The binder covers an exposed strand edge on its target, along with the hydrophobic side chains beside it and a rim of charged residues. The target is an IS605 OrfB family transposase from Desulfurococcus amylolyticus, possibly just one domain of it.

Target sequence: MITLHLTTCSEGSDEKIIEFLKLFRDATQIVVNRIWSLDTIPSMKTLHKMFYKELRVYGFRAHHAKHVYSYARAIVKSARKRNSKKPILRKLTARIDRYDYKLDLESRTLILKLHNGYDARLSC

Starting design, a 90-residue minibinder: MSVKEFLEKNYKVSIQISLENEEADNGGKKYKFSLIATFHKKGDDDDDDDAIIRVVKASFDISDPEEAKAKLDLFMAMLRLGDEFAKDAQ

Modelled complex:
Amino acid sequence: MITLHLTTCSEGSDEKIIEFLKLFRDATQIVVNRIWSLDTIPSMKTLHKMFYKELRVYGFRAHHAKHVYSYARAIVKSARKRNSKKPILRKLTARIDRYDYKLDLESRTLILKLHNGYDARLSC
Amino acid sequence: MSVKEFLEKNYKVSIQISLENEEADNGGKKYKFSLIATFHKKGDDDDDDDAIIRVVKASFDISDPEEAKAKLDLFMAMLRLGDEFAKDAQ
């Protein structure tokens, strides 16, 4: 077990960021596994139909869900191009677009909108 | 129209966050928190092939509060650069 402490410049939201990253990775792995079992890689429209509602049930916001299946698709596409085994994700990474962050450049504040309605505030 | 308004009108900014081993081993228990802002041309949200114009990245050791503060300050300062982005882009 790894205990992480992200208290610098955060206002007590470190645990929610880590929880979000773990959820994002685990959800991405689920989509990777499902795509990997298919003969062809689905289009983005097909992935939306297949996964969007399920991903929302995990607590993701709309654009979080979109980035989960988009990222999963890219991972599978790359691995098949390299003729590699099914990808197993270990890195904690997520993409958040403008629908899921609030940026105040004057106050040097970045708010990340996370799963389950949580916010993480990074300010210095 | 100001440069900031021009940039916000013509670009999307997305933020990637990640946590990764800085030393690439599990014995170190040292993790690097990364914030990566990617500027894309005004884009089709359904198009994964967004043209990337600029990348702003800050990465810091999450166990080093002074480094984290300095790197976050730099990241936020670079995100403020609507005006300076225009000057650099000439």

The binder's first strand pairs with the target's backbone from Leu92 to Ile96, while its second helix lies across target Leu103, Leu105 and Leu110. All structures and outcomes here are computed rather than measured, so real binding may differ. Each variant is made from, and compared with, the best design so far, called the reference.

## Variant 1: Val13Ile

Binder Val13, in the first strand, makes a backbone hydrogen bond to target Tyr101. Is weaker binding predicted with Val13Ile?

No, better binding is predicted, and this becomes the reference. The hydrogen bond remains, while the binder shifts and its Val3 meets target Leu105. The benefit may come from that repositioning, since the local contact is unchanged.

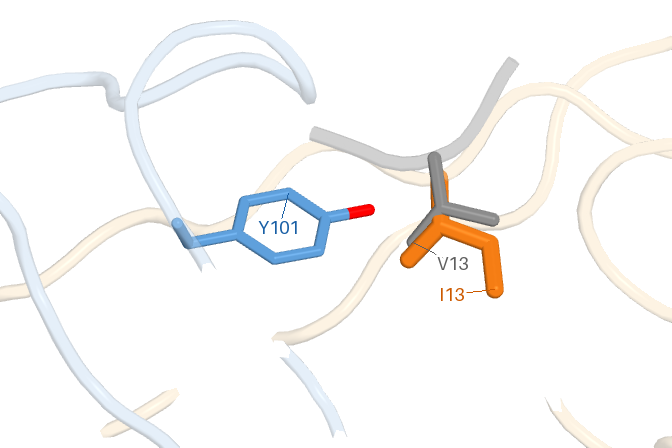
Val13Ile beside target Tyr101, with the old side chain gray, the new one orange and target residues blue. Only one of the repeated predictions is pictured each time, with dashes for its possible hydrogen bonds; a bond that most other predictions lack is treated as absent in the text.

## Variant 2: Leu79Phe

Binder Leu79, in the second helix, rests against target Leu103 and Leu105. Does Leu79Phe favour or disfavour binding?

It disfavours predicted binding, so the reference stays. Phenylalanine reaches the same leucines, and the contacts do not explain the decline. Perhaps a rigid ring fits this spot less comfortably than an aliphatic chain.

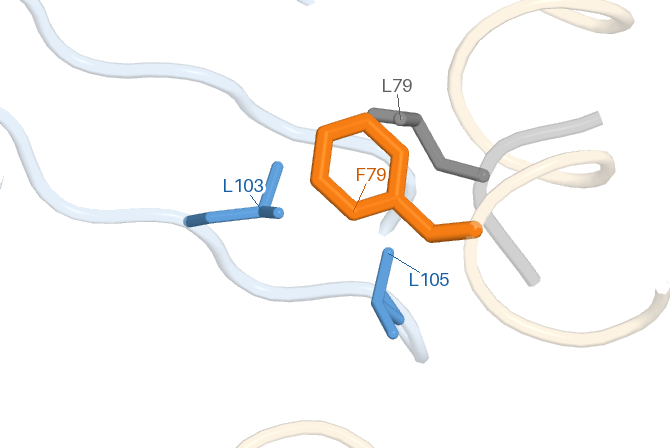
Leu79Phe with target Leu103 and Leu105.

## Variant 3: Ile13Val/Leu79Lys

The backbone of binder Ile13 bonds to target Tyr101, and binder Leu79 covers target Leu103 and Leu105. After Ile13Val/Leu79Lys, is binding expected to go down?

Yes, predicted binding falls sharply, and the variant is dropped. The binder can no longer be placed reliably on the target. Valine merely restores the starting residue, so lysine is the likely main cause, plausibly because burying a charge against leucines is costly.

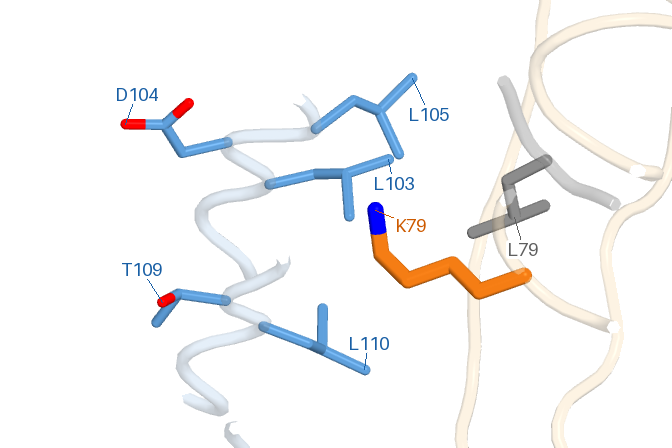
Leu79Lys laid onto the earlier pose, near target Leu103, Leu105 and Leu110.

## Variant 4: Ile15Tyr

In the first strand, binder Ile15 pairs its backbone with target Ile96 and nestles against target Tyr101 and Leu110. Is Ile15Tyr predicted to strengthen binding?

No, modelled binding gets much weaker, and isoleucine stays. No dependable arrangement of the complex emerges. Backbone pairing leaves this side chain little freedom, so the longer aromatic group probably has nowhere to go.

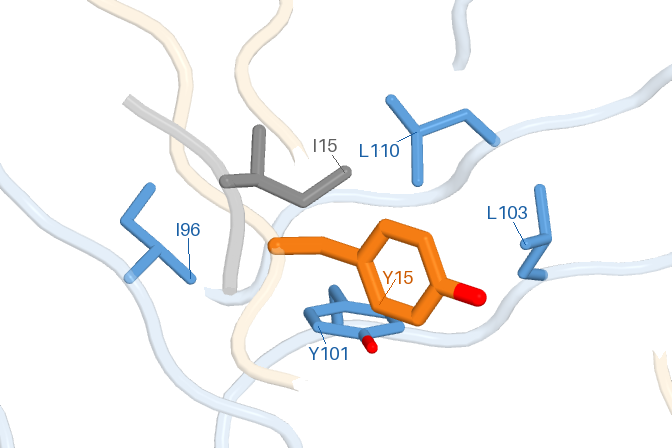
Ile15Tyr laid onto the earlier pose, among target Ile96, Tyr101, Leu103 and Leu110.

## Variant 5: Met76Glu

Binder Met76 extends from the second helix to target Leu103, Arg108, Thr109 and Leu110. If we introduce Met76Glu, should we expect improvement?

No, expect a large decline, which leaves the reference unchanged. The binder sits differently, and its Glu76 finds no lasting partner. Despite the nearby arginine, this patch appears to need a hydrophobic group, and a carboxylate gives up its water reluctantly.

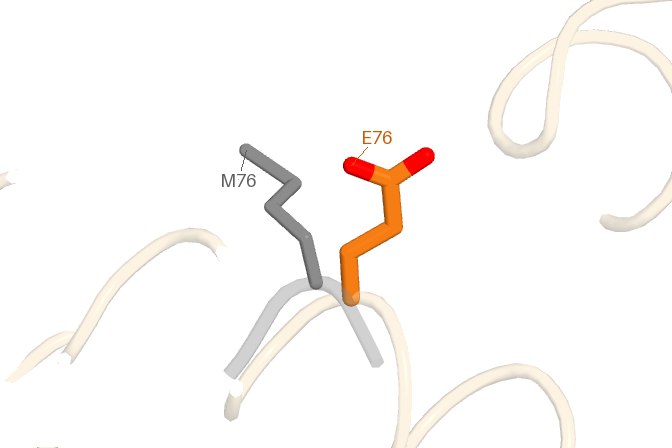
Met76Glu with the old binder laid onto the new pose and no target residue close enough to draw.

## Variant 6: Lys4Gln/Ile17Val

Binder Lys4, in the first helix, grazes target Leu103. Binder Ile17, in the paired strand, touches target Phe20, Leu21, Ile96 and Leu112. Can Lys4Gln/Ile17Val be regarded as beneficial?

Yes, a benefit is predicted, and both mutations carry forward. Binder Gln4 hydrogen-bonds to the backbone of target Leu103 and Leu105. Binder Val17 retains the strand pairing but, of those hydrophobic partners, only Leu21. Next door, binder Gln16 gains contacts with target Ala94 and Arg95. The new hydrogen bonds may outweigh the lost packing, though neither mutation is tested alone.

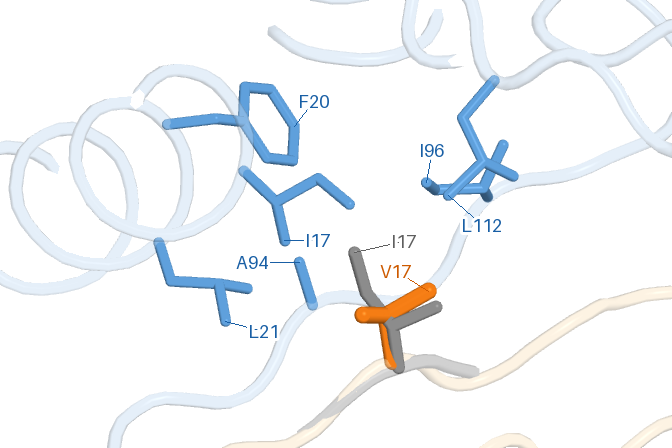
Ile17Val facing target Phe20, Leu21, Ile96 and Leu112.

## Variant 7: Val17Thr

Binder Val17 touches target Leu21 and bonds through its backbone to target Thr93 and Ala94. Is the Val17Thr variant expected to bind less well than the reference?

Yes, weaker binding is predicted, so valine stays. The backbone bonds at this position survive, but the Leu21 contact disappears, and binder Gln16 and Ser18 lose hydrogen bonds. Threonine resembles valine in shape, which suggests that its hydroxyl is unwelcome in these nonpolar surroundings.

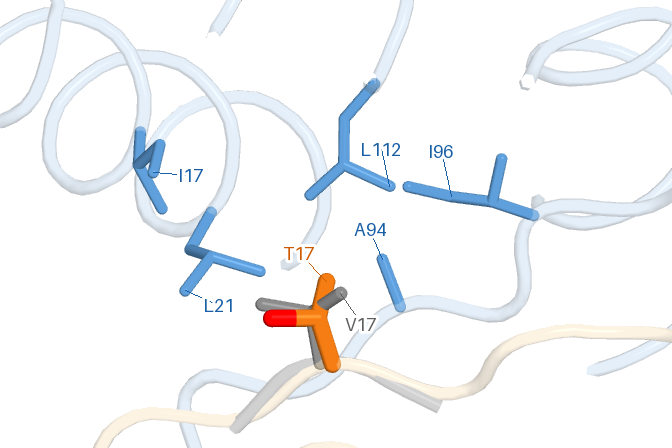
Val17Thr near target Leu21, Ala94 and Ile96.

## Variant 8: Asp46Glu

Binder Asp46 sits in a loop without any persistent contact with the target. Does Asp46Glu favour or disfavour binding?

It favours computed binding and joins the reference. Glutamate forms salt bridges with target Lys66 and Arg98 and a backbone hydrogen bond to target Arg95, which also pairs with binder Asp47. The extra methylene probably brings the charge within reach of this basic patch, outweighing the closeness of target Asp97.

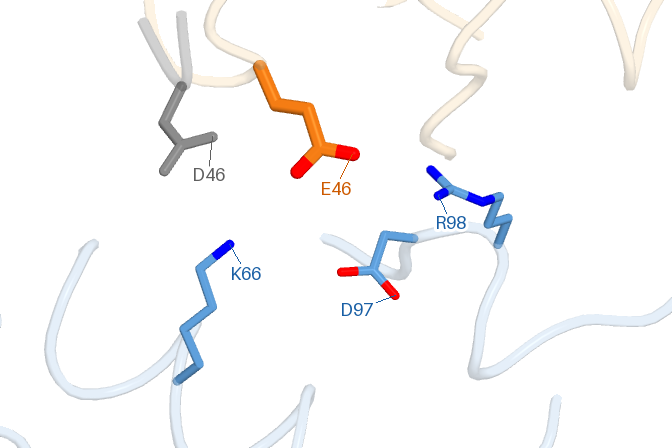
Asp46Glu near target Lys66, Asp97 and Arg98, with the old binder laid onto the new pose.

## Variant 9: Phe33Leu/Glu46Lys/Arg80Tyr

Binder Phe33, in the second strand, lies against target Leu6 and Ile17. Binder Glu46 bridges to target Lys66 and Arg98, and Arg80, in the binder's second helix, brushes target Glu106. Does computed binding go down after Phe33Leu/Glu46Lys/Arg80Tyr?

Yes, it is predicted to drop, and none is kept. Binder Leu33 only skims target Ile17, binder Lys46 and Tyr80 have no stable partners, and the loop's salt bridges vanish. Charge reversal beside a basic patch is a plausible cause, but the other mutations may contribute.

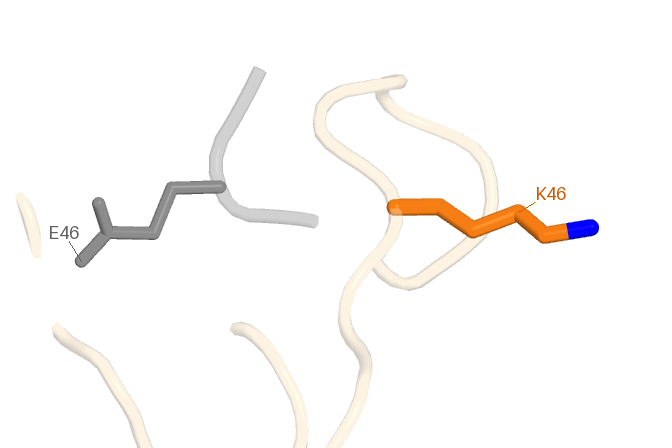
Glu46Lys with the old binder laid onto the new pose and no target residue near enough to show.

## Variant 10: Ser14Val/Asp73Asn

Binder Ser14, in the first strand, leans on target Arg95, while binder Asp73, in the second helix, just reaches target Arg108. Is Ser14Val/Asp73Asn expected to strengthen binding?

No, modelled binding stays about the same, and the reference stands. Both positions keep their partners, and asparagine also grazes target Cys124. Binder Ile15 and Gln16 lose some contact, yet neither the serine hydroxyl nor the aspartate charge seems essential.

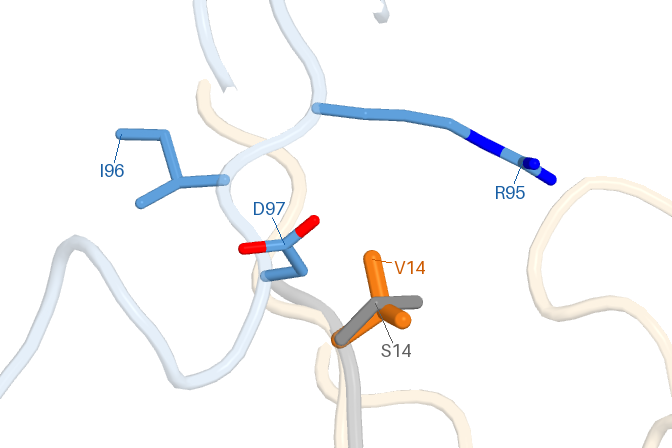
Ser14Val alongside target Arg95, Ile96 and Asp97.

## Variant 11: Ala77Asp

Binder Ala77, in the second helix, has no regular partner on the target. If we introduce Ala77Asp, should we expect the binder to improve?

No, expect no meaningful change, so alanine stays. Aspartate does form a salt bridge with target Arg108, but the attraction may only repay the cost of displacing water and restraining the side chains.

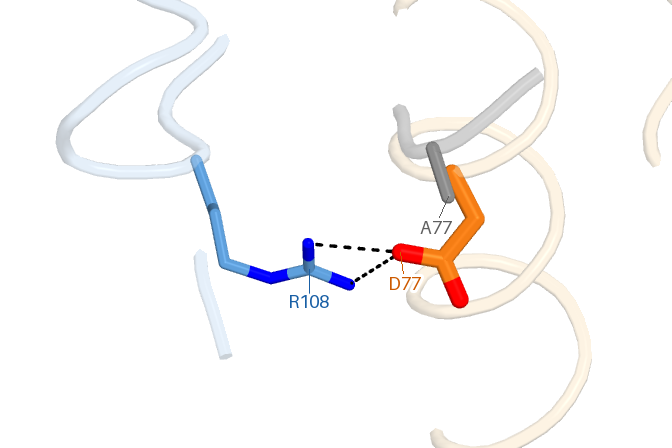
Ala77Asp with target Arg108.

## Variant 12: Gln4Trp/Ser18Thr/Leu35Ser

Binder Gln4 bonds to the backbone of target Leu103 and Leu105, and binder Ser18 bonds to target Thr93. Leu35, in the binder's second strand, touches target Leu110 and Leu122. Can Gln4Trp/Ser18Thr/Leu35Ser be regarded as beneficial?

No, it is predicted to be very detrimental and is discarded. The binder shifts. Its Trp4 lies against Leu103 and Leu105 without the hydrogen bonds, its Thr18 still bonds to target Thr93, and its Ser35 pairs with the backbone of target Leu6. Losing glutamine's bonds or leucine's hydrophobic bulk could each be responsible.

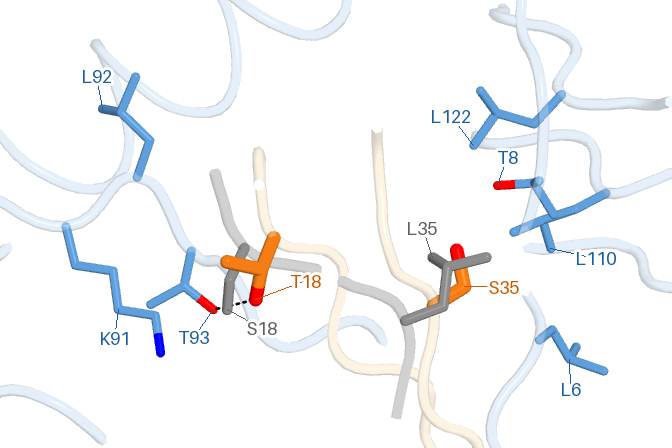
Ser18Thr/Leu35Ser with target Leu6, Lys91, Thr93, Leu110 and Leu122.

## Variant 13: Lys69Ala/Met76Phe

In the binder's second helix, Lys69 makes no lasting contact, while Met76 meets target Leu103, Arg108, Thr109 and Leu110. Is poorer binding expected with Lys69Ala/Met76Phe?

No, comparable binding is predicted, and the reference is unchanged. Phenylalanine takes over methionine's partners, and alanine touches target Thr7. The patch beneath binder position 76 apparently accepts either large hydrophobic side chain.

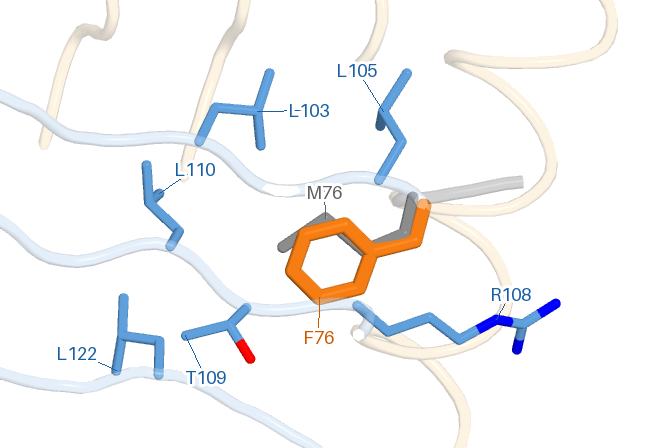
Met76Phe against target Leu103, Arg108, Thr109 and Leu110.

## Variant 14: Met76Ser

Binder Met76 still occupies the patch between target Leu103 and Leu110. Does Met76Ser favour or disfavour binding?

It strongly disfavours predicted binding, so methionine stays. The binder moves, serine only grazes target Ile2, and binder Leu79 leaves target Leu103. Together with the glutamate and phenylalanine results, this suggests that nonpolar bulk here anchors the helix.

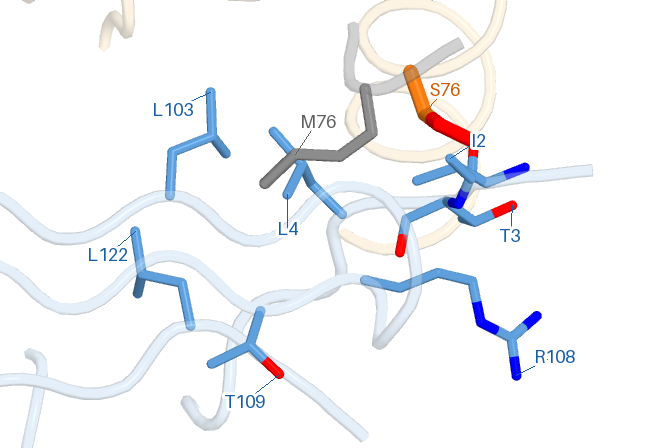
Met76Ser with target Ile2, Leu103, Arg108 and Thr109.

## Variant 15: Lys69Ala

Binder Lys69 has no consistent partner on the target. After Lys69Ala alone, is binding predicted to go down?

No, computed binding stays level, and the mutation is not adopted. Alanine makes only faint contact with target Thr8, Cys9 and Cys124. This implies that Met76Phe is also roughly neutral in variant 13, with no opposing effects cancelling out.

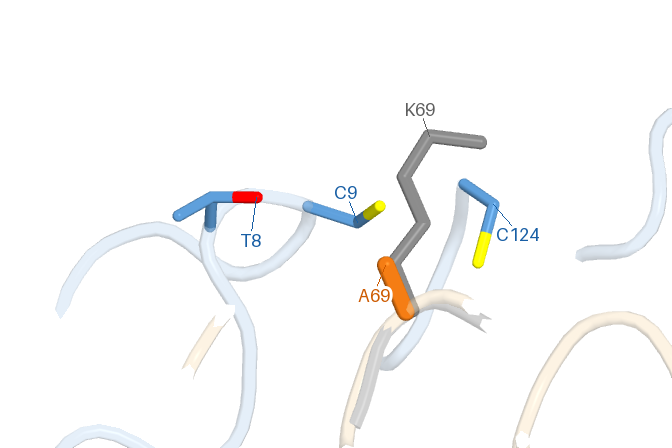
Lys69Ala near target Thr8, Cys9 and Cys124.

## Variant 16: Leu79Met

Binder Leu79 spans target Leu103 and Leu105 from the second helix. Does Leu79Met strengthen modelled binding?

No, predicted binding is much the same, and leucine remains. Methionine keeps only the Leu105 contact. Being both flexible and nonpolar, it may adapt where rigid phenylalanine and charged lysine do not.

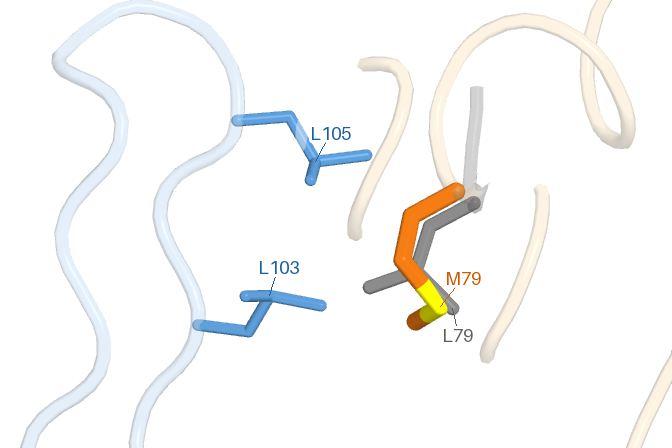
Leu79Met beside target Leu103 and Leu105.

## Variant 17: Ile62Leu

Binder Ile62 lies in a loop and, in this reference, has no sustained contact with the target. Should we expect improvement from Ile62Leu?

No, expect little difference, so the reference holds. Leucine finds no partner either, and a conservative swap at a disengaged position probably has little to act on.

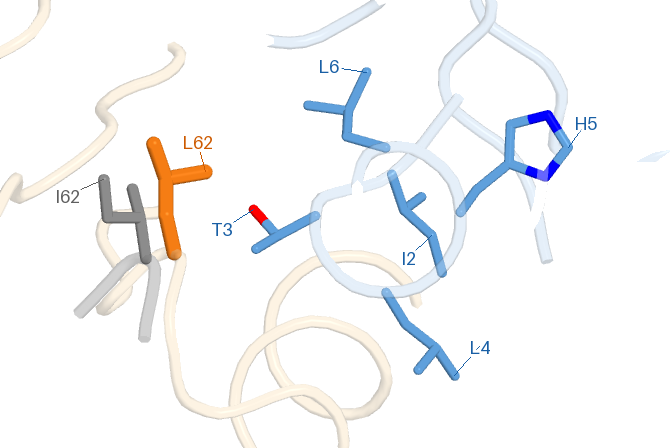
Ile62Leu with the target stretch from Ile2 to Leu6.

## Variant 18: Phe33Ile/Ala68Lys/Met76Phe

Binder Phe33 touches target Leu6 and Ile17. In the binder's second helix, Ala68 lacks a stable partner, and Met76 covers the patch around target Leu103 and Leu110. Can Phe33Ile/Ala68Lys/Met76Phe be regarded as beneficial?

Yes, it is predicted to help and becomes the reference. Isoleucine meets target Asp14 and Ile17, and phenylalanine preserves methionine's contacts. Lysine lies along target Cys9, hydrogen-bonds to the backbone of target Ser10 and forms a salt bridge with target Asp14. Since Met76Phe appears neutral earlier, the gain likely involves Ala68Lys, Phe33Ile or both.

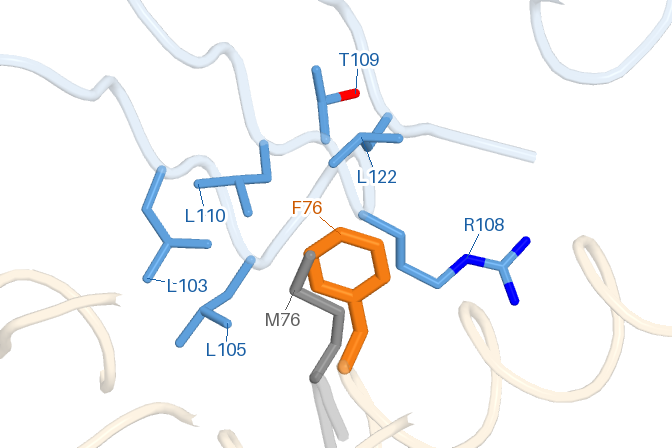
Met76Phe among target Leu103, Arg108, Thr109 and Leu110.

## Variant 19: Lys12Met/Arg80Phe/Asp83Asn

Binder Lys12, in the first strand, brushes target Arg98. In the binder's second helix, Arg80 now forms a salt bridge with target Glu106, and Asp83 skims target Leu105. Is weaker binding expected with Lys12Met/Arg80Phe/Asp83Asn?

No, similar binding is predicted, and the reference stays. Methionine and asparagine keep the faint contacts, while phenylalanine trades the salt bridge for a light touch on target Leu105. Binder Ile15 regains target Leu110. The mutated positions seem peripheral.

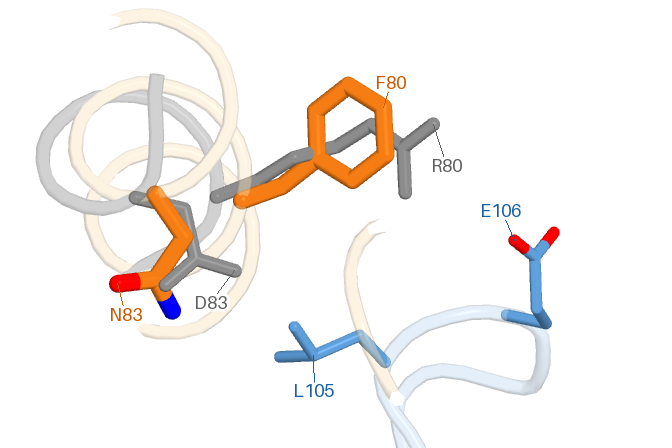
Arg80Phe/Asp83Asn near target Leu105 and Glu106.

## What this target wants

The best design overall is variant 18, which carries Lys4Gln/Val13Ile/Ile17Val/Phe33Ile/Asp46Glu/Ala68Lys/Met76Phe. It is predicted to bind far better than the starting design, with a confidently modelled interface.

Final sequence: MSVQEFLEKNYKISIQVSLENEEADNGGKKYKISLIATFHKKGDDEDDDDAIIRVVKASFDISDPEEKKAKLDLFFAMLRLGDEFAKDAQ

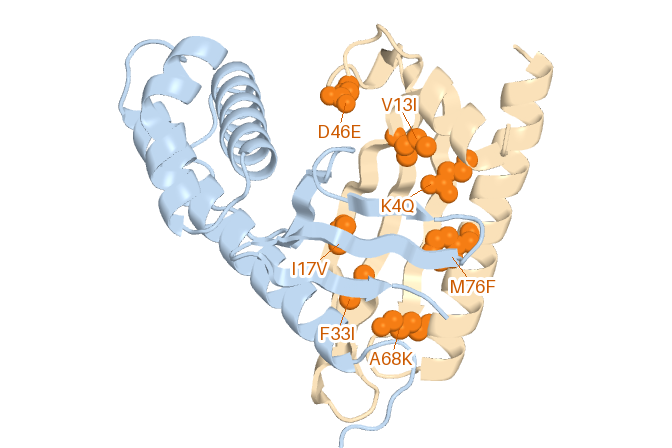
The final complex, with the target pale blue, the binder pale orange and side chains that differ from the start as orange spheres.

The predictions favour a binder strand paired with target Leu92, Ala94 and Ile96 and bearing aliphatic side chains: Ile13, Ile15, Val17 and Leu19. Beside it, they favour a helix with methionine or phenylalanine at position 76 and leucine or methionine at 79, covering the target's leucine-rich patch. Binder Leu35 probably supports this core.

Around the rim, they favour glutamate at binder position 46, facing target Arg95 and Arg98. Binder Gln4, Ile33 and Lys68 also belong to improved designs, though only in combination with other mutations. A salt bridge alone does not guarantee a predicted gain, as binder position 77 shows.

The predictions argue against polar or charged side chains at binder positions 17, 76 and 79, against tyrosine at 15 or phenylalanine at 79, and, less certainly, against a positive charge at 46.